Designing a minibinder against a YozE SAM-like domain

The target is a YozE SAM-like domain-containing protein from Microbacteriaceae.

Target sequence: MTYTFSGWLAKQSDRDDVVGELARSVQNDGLFPKHGDKAIFDGYFSADNTVAETRQAFERAWDEFEGLPG

Starting minibinder sequence: MSLAEEAARKLIRGELRSPEELARIYREAGLSGEEFWDRIFEYLEREPPEAAEKLLRRAEEILREAESEDEEIREIFVHGIYAYRRRLRRLAQ

The predicted pose of the binder on its target:
């Protein structure tokens, strides 16, 4: 099990909330970063056509990922 | 002019249309991915924001077409594109 955000998010695709929706939205995108810090993923979700709802889902997902056991 | 700067100029002009050519320029530069993008970033700071946005869009298009190309080089350019896009968004707000 990897400790990357991308690997963690891929395992959330069956959730019935905004994090699950986010996971499914990037599931088939070959340009979704496979690893990186928050800035890289924030840049991915900064495309001109990204709605604010998606960026908020990303912030929530990142907070969950970062709040995992230390 | 450095090879990283040449690649940036070609991307802005639409002259670089092949992921193989982008990878070749990167390898010929002999720089780490971080150094290569630092040179591109410095070049873009002296350009209007429209040039930077255009470069990022063109680079993304090329990488999307090269989905099956060298994964390492692809990751280097994906990281550079998205790091810089975030920076541009923060400056605009």
């Amino acid at each position: 099990m990897t400790y990357t955000f991308s690997g963690w998010l891929a395992k959330q695709s069956d959730r019935d909330d905004v994090v699950g929706e986010l996971a499914r939205s990037v599931q088939n995108d070959g340009l979704f970063p496979k690893h990186g810090d928050k800035a890289i993923f924030d840049g991915y979700f900064s495309a001109d056509n990204t709605v604010a709802e998606t960026r908020q889902a990303f912030e929530r997902a990142w907070d969950e990922f970062e709040g995992l056991p230390g | 002019m450095s090879l990283a700067e040449e690649a940036a100029r070609k991307l802005i002009r639409g002259e670089l249309r092949s992921p193989e050519e982008l990878a070749r320029i990167y390898r010929e530069a002999g720089l780490s991915g971080e150094e290569f993008w630092d040179r591109i970033f410095e070049y873009l700071e002296r350009e209007p924001p429209e040039a930077a946005e255009k470069l990022l869009r063109r680079a993304e298009e090329i990488l999307r077409e090269a989905e099956s190309e060298d994964e390492e080089i692809r990751e280097i350019f994906v990281h550079g594109i998205y790091a810089y896009r975030r920076r541009l968004r923060r400056l605009a707000q």

Every structure and outcome described here comes from computation, and none reflects a measured affinity.

1. E75Q ranks about level with the starting design. The swap takes a negative charge off the binder's fifth helix while keeping the length of the side chain. Neither sequence can be placed on the target with any confidence, so there are no dependable contacts to compare. Neutralizing this position is evidently not enough by itself to settle the complex, and the starting design remains the template.

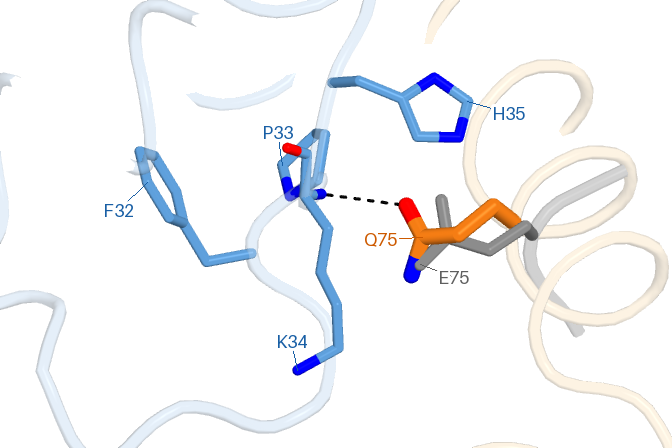
E75Q near target Phe32, Pro33, Lys34 and His35, with the old side chain in gray, the new one in orange and the target's residues in blue. These views use one predicted model apiece and draw its polar contacts as dashes; the text follows the consensus of the predictions, so the two can differ.

2. R64Q ranks worse than the template. Here a long, positively charged side chain on the binder's fourth helix gives way to a shorter, neutral one. The binding mode is uncertain both before and after, so the loss cannot be traced to any particular interaction. Arg64 stays.

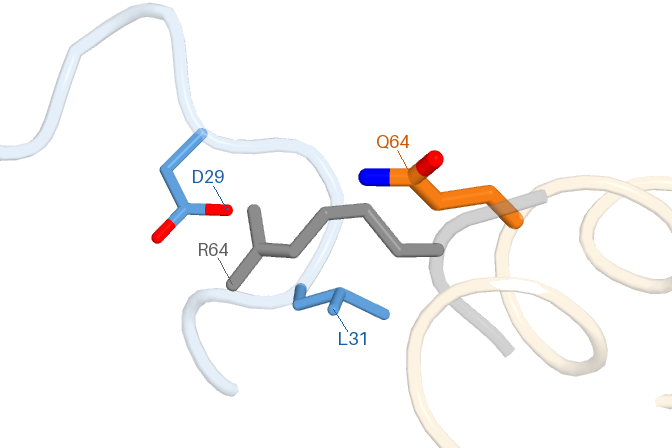
R64Q, shown with target Asp29 and Leu31.

3. M1S/E75Q/H79N/R86Y brings a large predicted gain. The binder now takes up a well-defined position, with three of the new residues along one face of its fifth helix. Gln75 lies against target Lys34 and hydrogen bonds to its backbone, Asn79 rests on target Ile40, and Tyr86 covers target Ala39 and Asp42. Ser1, at the binder's N-terminus, makes no lasting contact with the target.

A neutral amide is a natural partner for an exposed loop backbone, and a tyrosine ring offers a broad surface to lay over a helix, so the chemistry is plausible. The credit cannot be divided, though. We know only that E75Q made no real difference alone, which suggests that at least one of its companions is needed. All four swaps go into the new template.

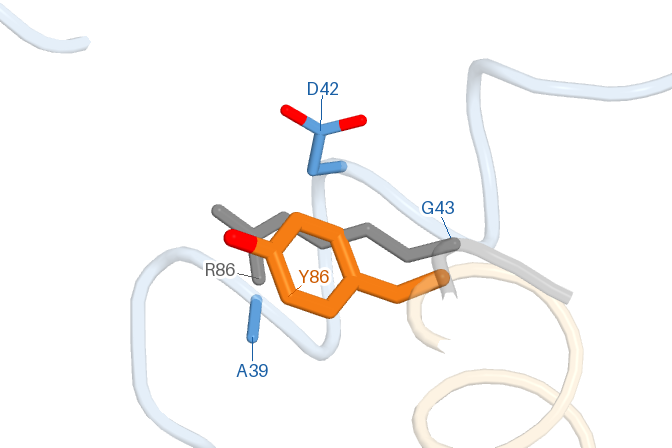
R86Y beside target Ala39, Asp42 and Gly43.

4. With E53R/N79G/Y82M/A83V, the modelled interaction gets weaker. Binder Glu53 sat near the like charge of target Asp48, and arginine removes that pairing but finds no stable partner of its own. On the fifth helix, Gly79 gives up most of the contact that asparagine made with target Ile40, while Val83 meets Ile40 more fully than alanine did. Met82 keeps the tyrosine's contacts with target Ile40, Gly43 and Tyr44 and also reaches Leu31. Nearby, binder Arg85 loses its contact with target Ser46 and picks up one with Tyr44.

Trading a rigid ring for a flexible chain, or putting glycine in a helix, could outweigh the new contacts, but this candidate does not separate those possibilities. None of the swaps is kept.

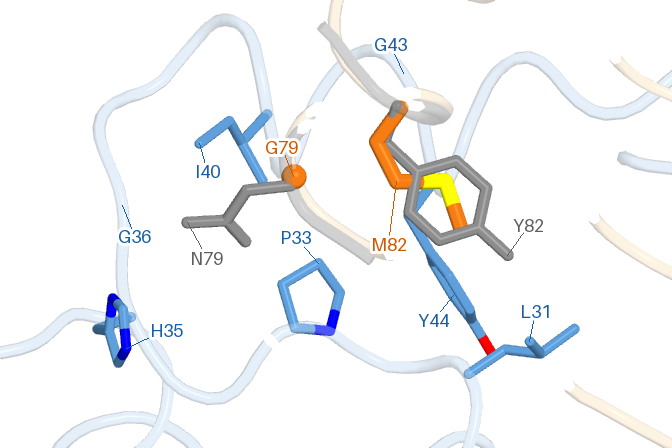
Y82M and N79G among target residues including Leu31, Pro33, His35, Ile40, Gly43 and Tyr44.

5. L56I ranks better. The position is on the binder's fourth helix, and neither leucine nor isoleucine has a persistent contact with the target, so the interface does not explain the result. Moving the branch point of the side chain may alter how the binder's own helices fit together, though that is conjecture. Ile56 joins the template.

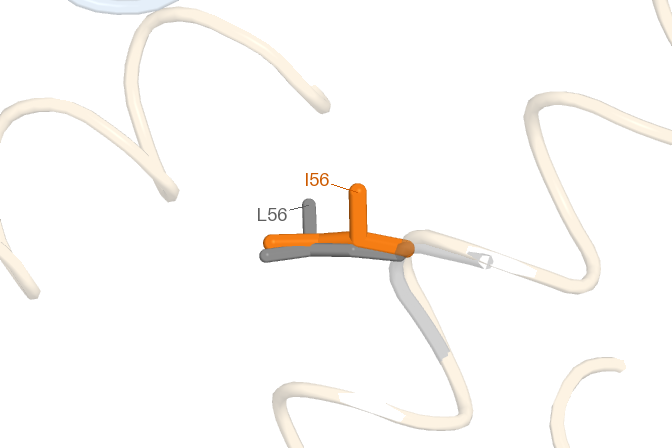
L56I, with no target residue close enough to be drawn.

6. L63G/R64K/V78A/R85E produces a large predicted loss. The candidate no longer has a reliable placement on the target, and the template shows how much has been disturbed. Binder Leu63 and Arg64 both lean on target Leu31, and Val78 sits against target Pro33. Further along the fifth helix, Arg85 lies across target Gly43, Ser46 and Ala47 and hydrogen bonds to the backbone of Gly43 and Tyr44.

Glycine and alanine strip nonpolar surface from around the target's Leu31–Pro33 loop. Glutamate cannot donate hydrogen bonds to backbone carbonyls as arginine can, and it brings negative charge to the end of a target helix, where positive charge is generally more welcome. Any of these could contribute, as could the milder change to lysine, and all four are discarded.

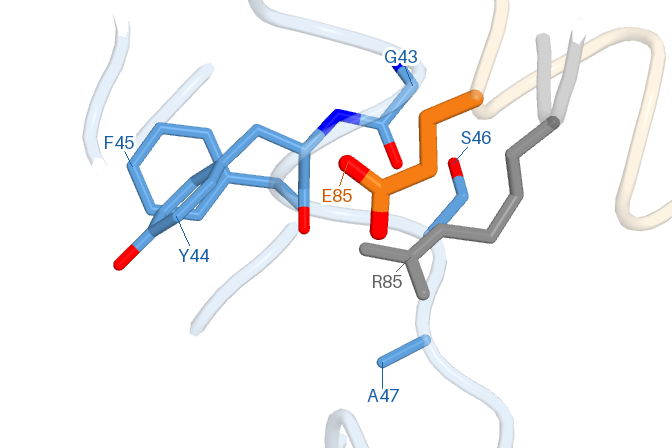
R85E, with the variant laid onto the earlier design's pose, beside target Gly43, Tyr44, Phe45, Ser46 and Ala47.

7. E65A/Y82G ranks far lower than the template. Again the binder's position on the target becomes uncertain. Glu65, on the fourth helix, has no regular contact with the target, whereas Tyr82 spans target Ile40, Gly43 and Tyr44. Removal of the ring is the likelier cause, although a double swap cannot establish that. The template is unchanged.

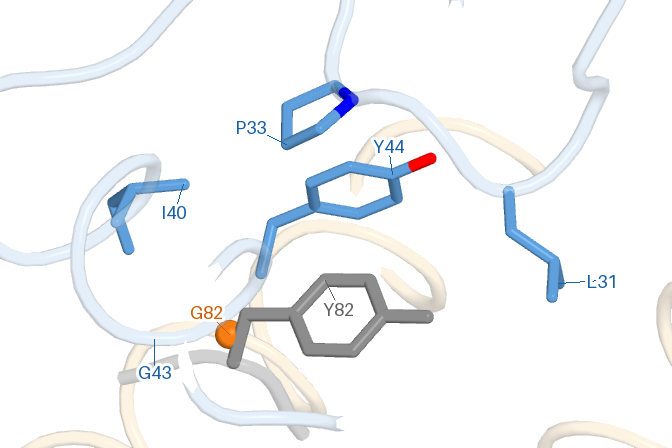
Y82G, from the double swap, with target Leu31, Pro33, Ile40, Gly43 and Tyr44.

8. Y82G alone is predicted to diminish binding sharply. The defined binding mode disappears even with binder Glu65 in place, so this swap is sufficient to account for the previous result. Target Gly43 has no side chain, which leaves room between Ile40 and Tyr44 for a large ring to lie close to the helix. A glycine on the binder presumably leaves that space empty, and may loosen its own helix too. Tyr82 is retained.

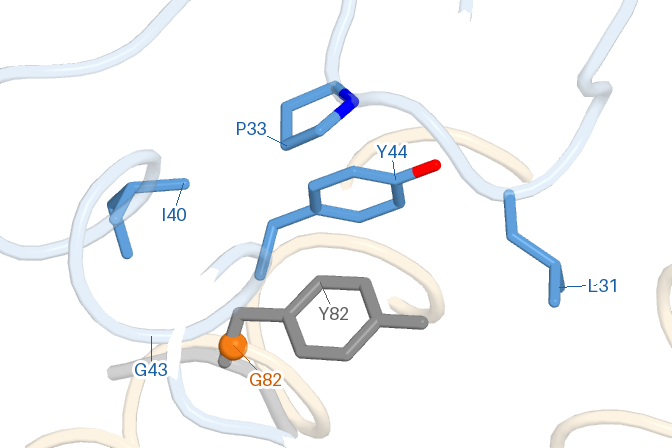
Y82G as a single swap, facing target Leu31, Pro33, Ile40, Gly43 and Tyr44.

9. V78I makes the modelled interaction stronger. Binder Val78 contacts target Pro33; isoleucine holds that contact and extends to Leu31 as well. The side chain is still nonpolar and β-branched, just one carbon larger, so the simplest reading is that it fills spare room against a hydrophobic stretch of the target's loop. Ile78 is carried forward.

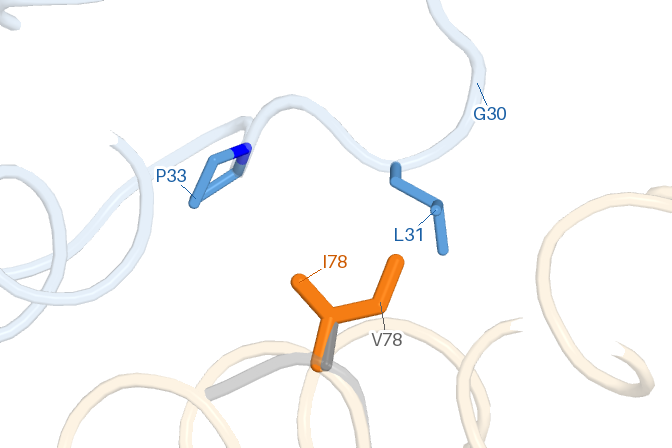
V78I next to target Gly30, Leu31 and Pro33.

10. A83G leaves the ranking essentially unchanged. Binder Ala83 only grazes target Ile40, and glycine does much the same. The methyl group seems to add little at this edge of the interface, in clear contrast to the ring next door at position 82. With nothing gained, the template keeps alanine.

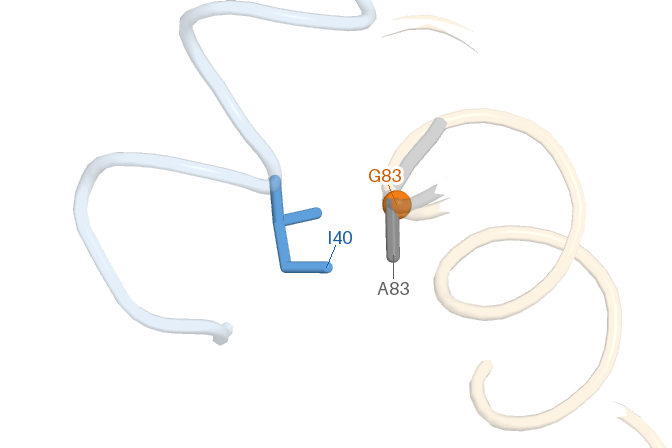
A83G, shown with target Ile40.

11. For Y86L/R89W, the outcome is a large predicted loss. Leucine at binder position 86 still meets target Ala39 and Asp42, but with a smaller side chain that has neither ring nor hydroxyl. At the far end of the same helix, Arg89 hydrogen bonds to target Ser46 and lies against target Arg55, despite their shared charge. Tryptophan touches Ser46 but loses both the hydrogen bond and the contact with Arg55.

Relieving the like-charge pairing apparently does not make up for what is given away. Whether the smaller residue at 86 or the bulky one at 89 costs more is unresolved, and both swaps are dropped.

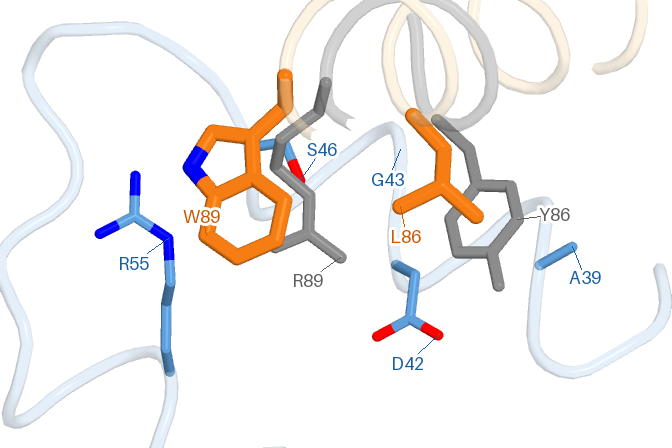
Y86L and R89W with target Ala39, Asp42, Gly43, Ser46 and Arg55.

12. Q75E, which restores the starting residue, ranks lower. Binder Gln75 rests on target Lys34 and hydrogen bonds to its backbone, while glutamate instead contacts and hydrogen bonds to target His35. One might expect an acid to do well beside a lysine, but the model shows no salt bridge from Glu75. The amide can donate a hydrogen bond as well as accept one, which probably suits it better to the loop backbone. So a swap that made no difference in the starting design does matter once the binder is seated, and Gln75 stays.

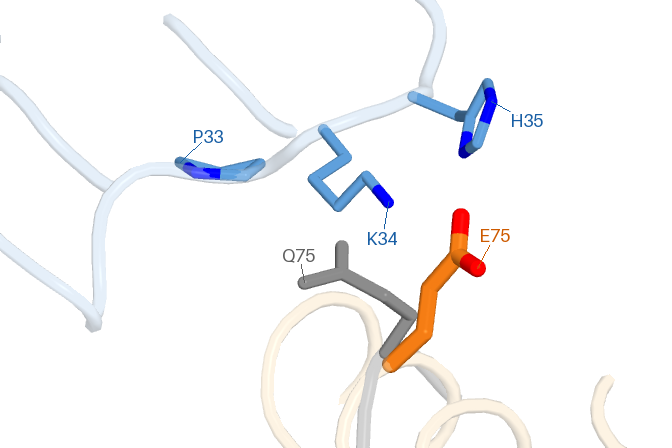
Q75E alongside target Pro33, Lys34 and His35.

13. R89L is predicted to weaken binding. Leucine only brushes target Ser46, without the arginine's hydrogen bond there or its contact with target Arg55. The effect also spreads one helical turn back, where binder Arg85 loses its hydrogen bond to the backbone of target Tyr44. Taken with the Trp89 candidate, this suggests that the position is better served by a long hydrogen-bond donor than by a hydrophobic group, even with another arginine close by. The template keeps Arg89.

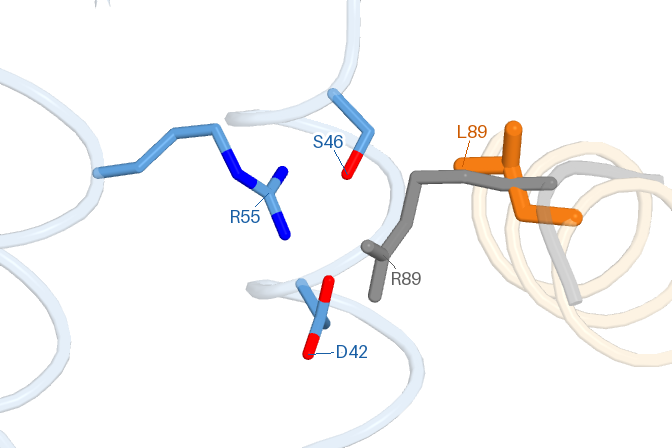
R89L near target Asp42, Ser46 and Arg55.

14. R64V/R74I ranks worse. Valine at binder position 64 still reaches target Leu31, as arginine did. The clearer change is on the fifth helix, where Arg74 hydrogen bonds to the backbone of target Gly30 and isoleucine makes no consistent contact. That missing bond is a reasonable explanation, but R64Q also ranked worse in the starting design, so position 64 may share the blame. Both arginines remain.

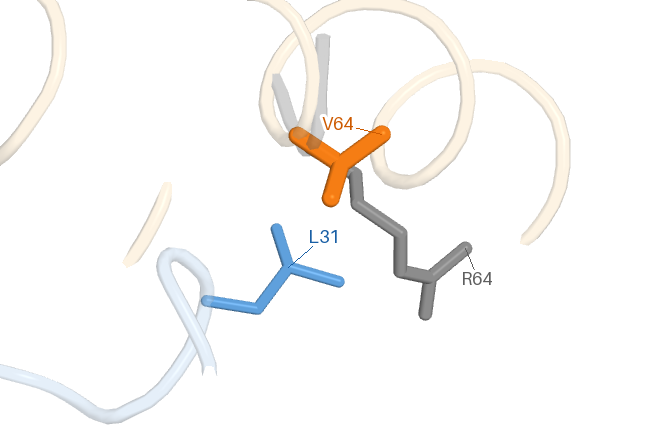
R64V, shown with target Leu31.

15. Under Y82H, the modelled interaction gets much weaker. Looking only at the new residue would not warn you: binder His82 keeps the contacts with target Ile40, Gly43 and Tyr44, adds Pro33, and hydrogen bonds to the backbone of Leu31. The losses are in its surroundings. Binder Arg64 and Ile78 both come away from target Leu31, and Arg85 loses its hydrogen bond to the Gly43 backbone.

A smaller, more polar ring may fill this largely nonpolar site less well and seat the binder a little differently, at its neighbours' expense. The template holds on to tyrosine.

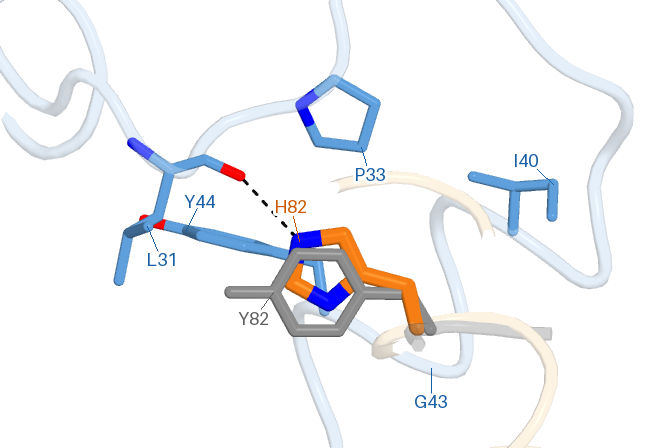
Y82H amid target Leu31, Pro33, Ile40, Gly43 and Tyr44.

16. E60D ranks far worse, and the candidate cannot be placed reliably on the target. Glu60, on the binder's fourth helix, lies against target Leu31. Aspartate has the same charge and one methylene fewer, so reach looks more relevant here than charge. It is also a poorer helix former. Either could matter, although the one contact at stake hardly explains so large an effect. Glu60 is kept.

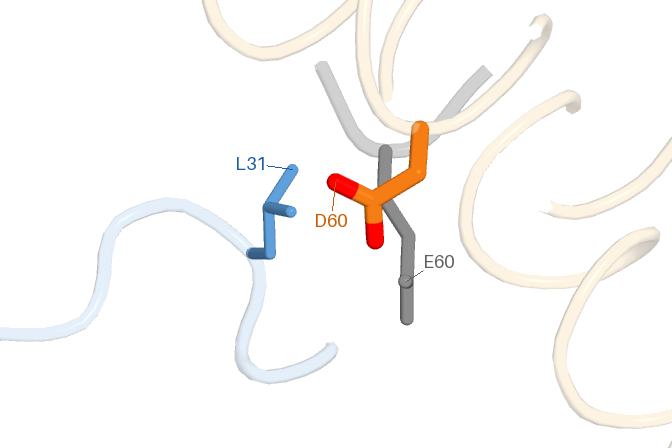
E60D beside target Leu31.

17. F41Y/Y84L is predicted to boost binding. Position 41 lies on the binder's third helix and position 84 on its fifth, and neither engages the target in any sustained way, before or after. The contacts therefore offer no explanation. An indirect effect through the binder's own fold is possible, but it cannot be assigned to either swap. Both enter the template.

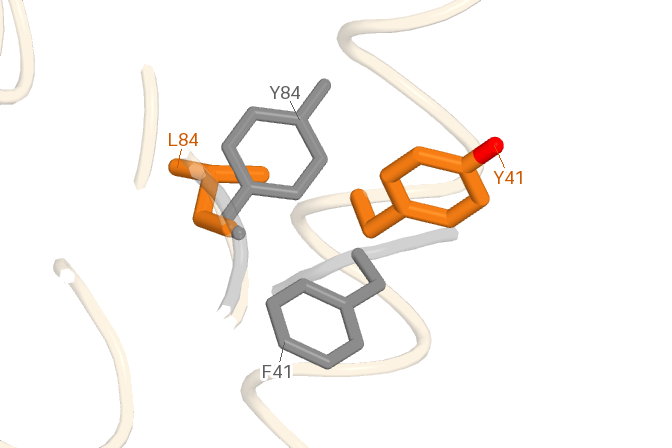
F41Y and Y84L, with no target residue near enough to be drawn.

18. Y82V results in a large predicted loss. With valine in place of the ring that covered target Ile40, Gly43 and Tyr44, the binder no longer settles into a dependable position. Valine is hydrophobic, but it is probably too short to span the site. Alongside the glycine and histidine results, and the less severe loss in the mixed candidate carrying methionine, this points to a need for both size and a largely nonpolar surface. The swap is not adopted.

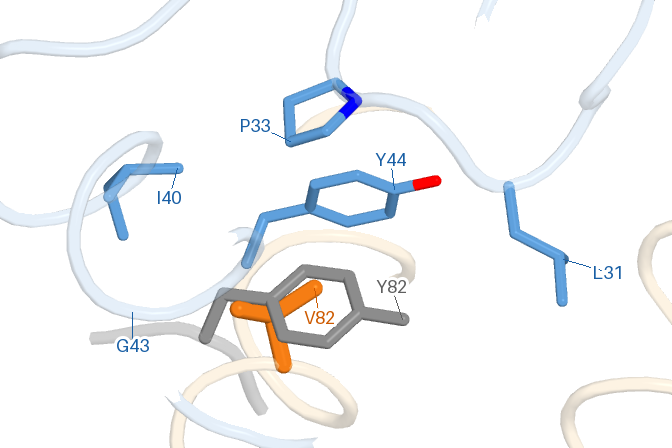
Y82V opposite target Leu31, Pro33, Ile40, Gly43 and Tyr44.

The best design overall is the template from candidate 17, which carries M1S/F41Y/L56I/E75Q/V78I/H79N/Y84L/R86Y. It ranks far better than the starting design, and its interface is predicted with confidence.

Final minibinder sequence: SSLAEEAARKLIRGELRSPEELARIYREAGLSGEEFWDRIYEYLEREPPEAAEKLIRRAEEILREAESEDEEIRQIFINGIYALRYRLRRLAQ

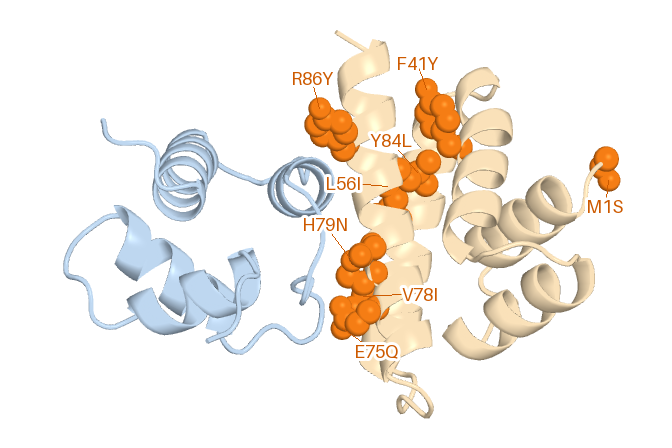
The whole final complex, with the target in pale blue, the binder in pale orange and the side chains that differ from the start as orange spheres.

What the predictions favor on this target is one helix laid along the surface from Gly30 to Asp48, with a second helix supporting it at Leu31. At the centre, the binder needs a large aromatic side chain, Tyr82, over target Ile40, Gly43 and Tyr44. Beside it, target Leu31 and Pro33 call for nonpolar surface with enough reach: isoleucine does better than valine at binder position 78, and Glu60, Leu63 and Arg64 gather around Leu31 from the fourth helix. Binder Tyr86 extends the covered area to target Ala39 and Asp42, though its contribution is never tested alone.

Around this core, the models favor polar side chains that can reach the target's backbone. Along the loop, binder Arg74 hydrogen bonds to target Gly30, Gln75 to Lys34, and Asn79 to both the backbone and side chain of His35, while Glu71 forms a salt bridge with Lys34. At the other end, binder Arg85 hydrogen bonds to the backbone of target Gly43 and Tyr44. In the final model, Arg89 does the same at Ser46 and pairs with target Asp48.

The changes to avoid, going by these predictions, are a smaller or more polar residue at binder position 82, a shorter acid at 60, glutamate at 75 and a hydrophobic replacement for Arg89. Arg74 and Arg85 are also worth preserving, although the evidence there comes from combined swaps. Position 83 tolerates the loss of its methyl group, and the gains from Ile56 and the Tyr41/Leu84 pair suggest that residues away from the target deserve attention too.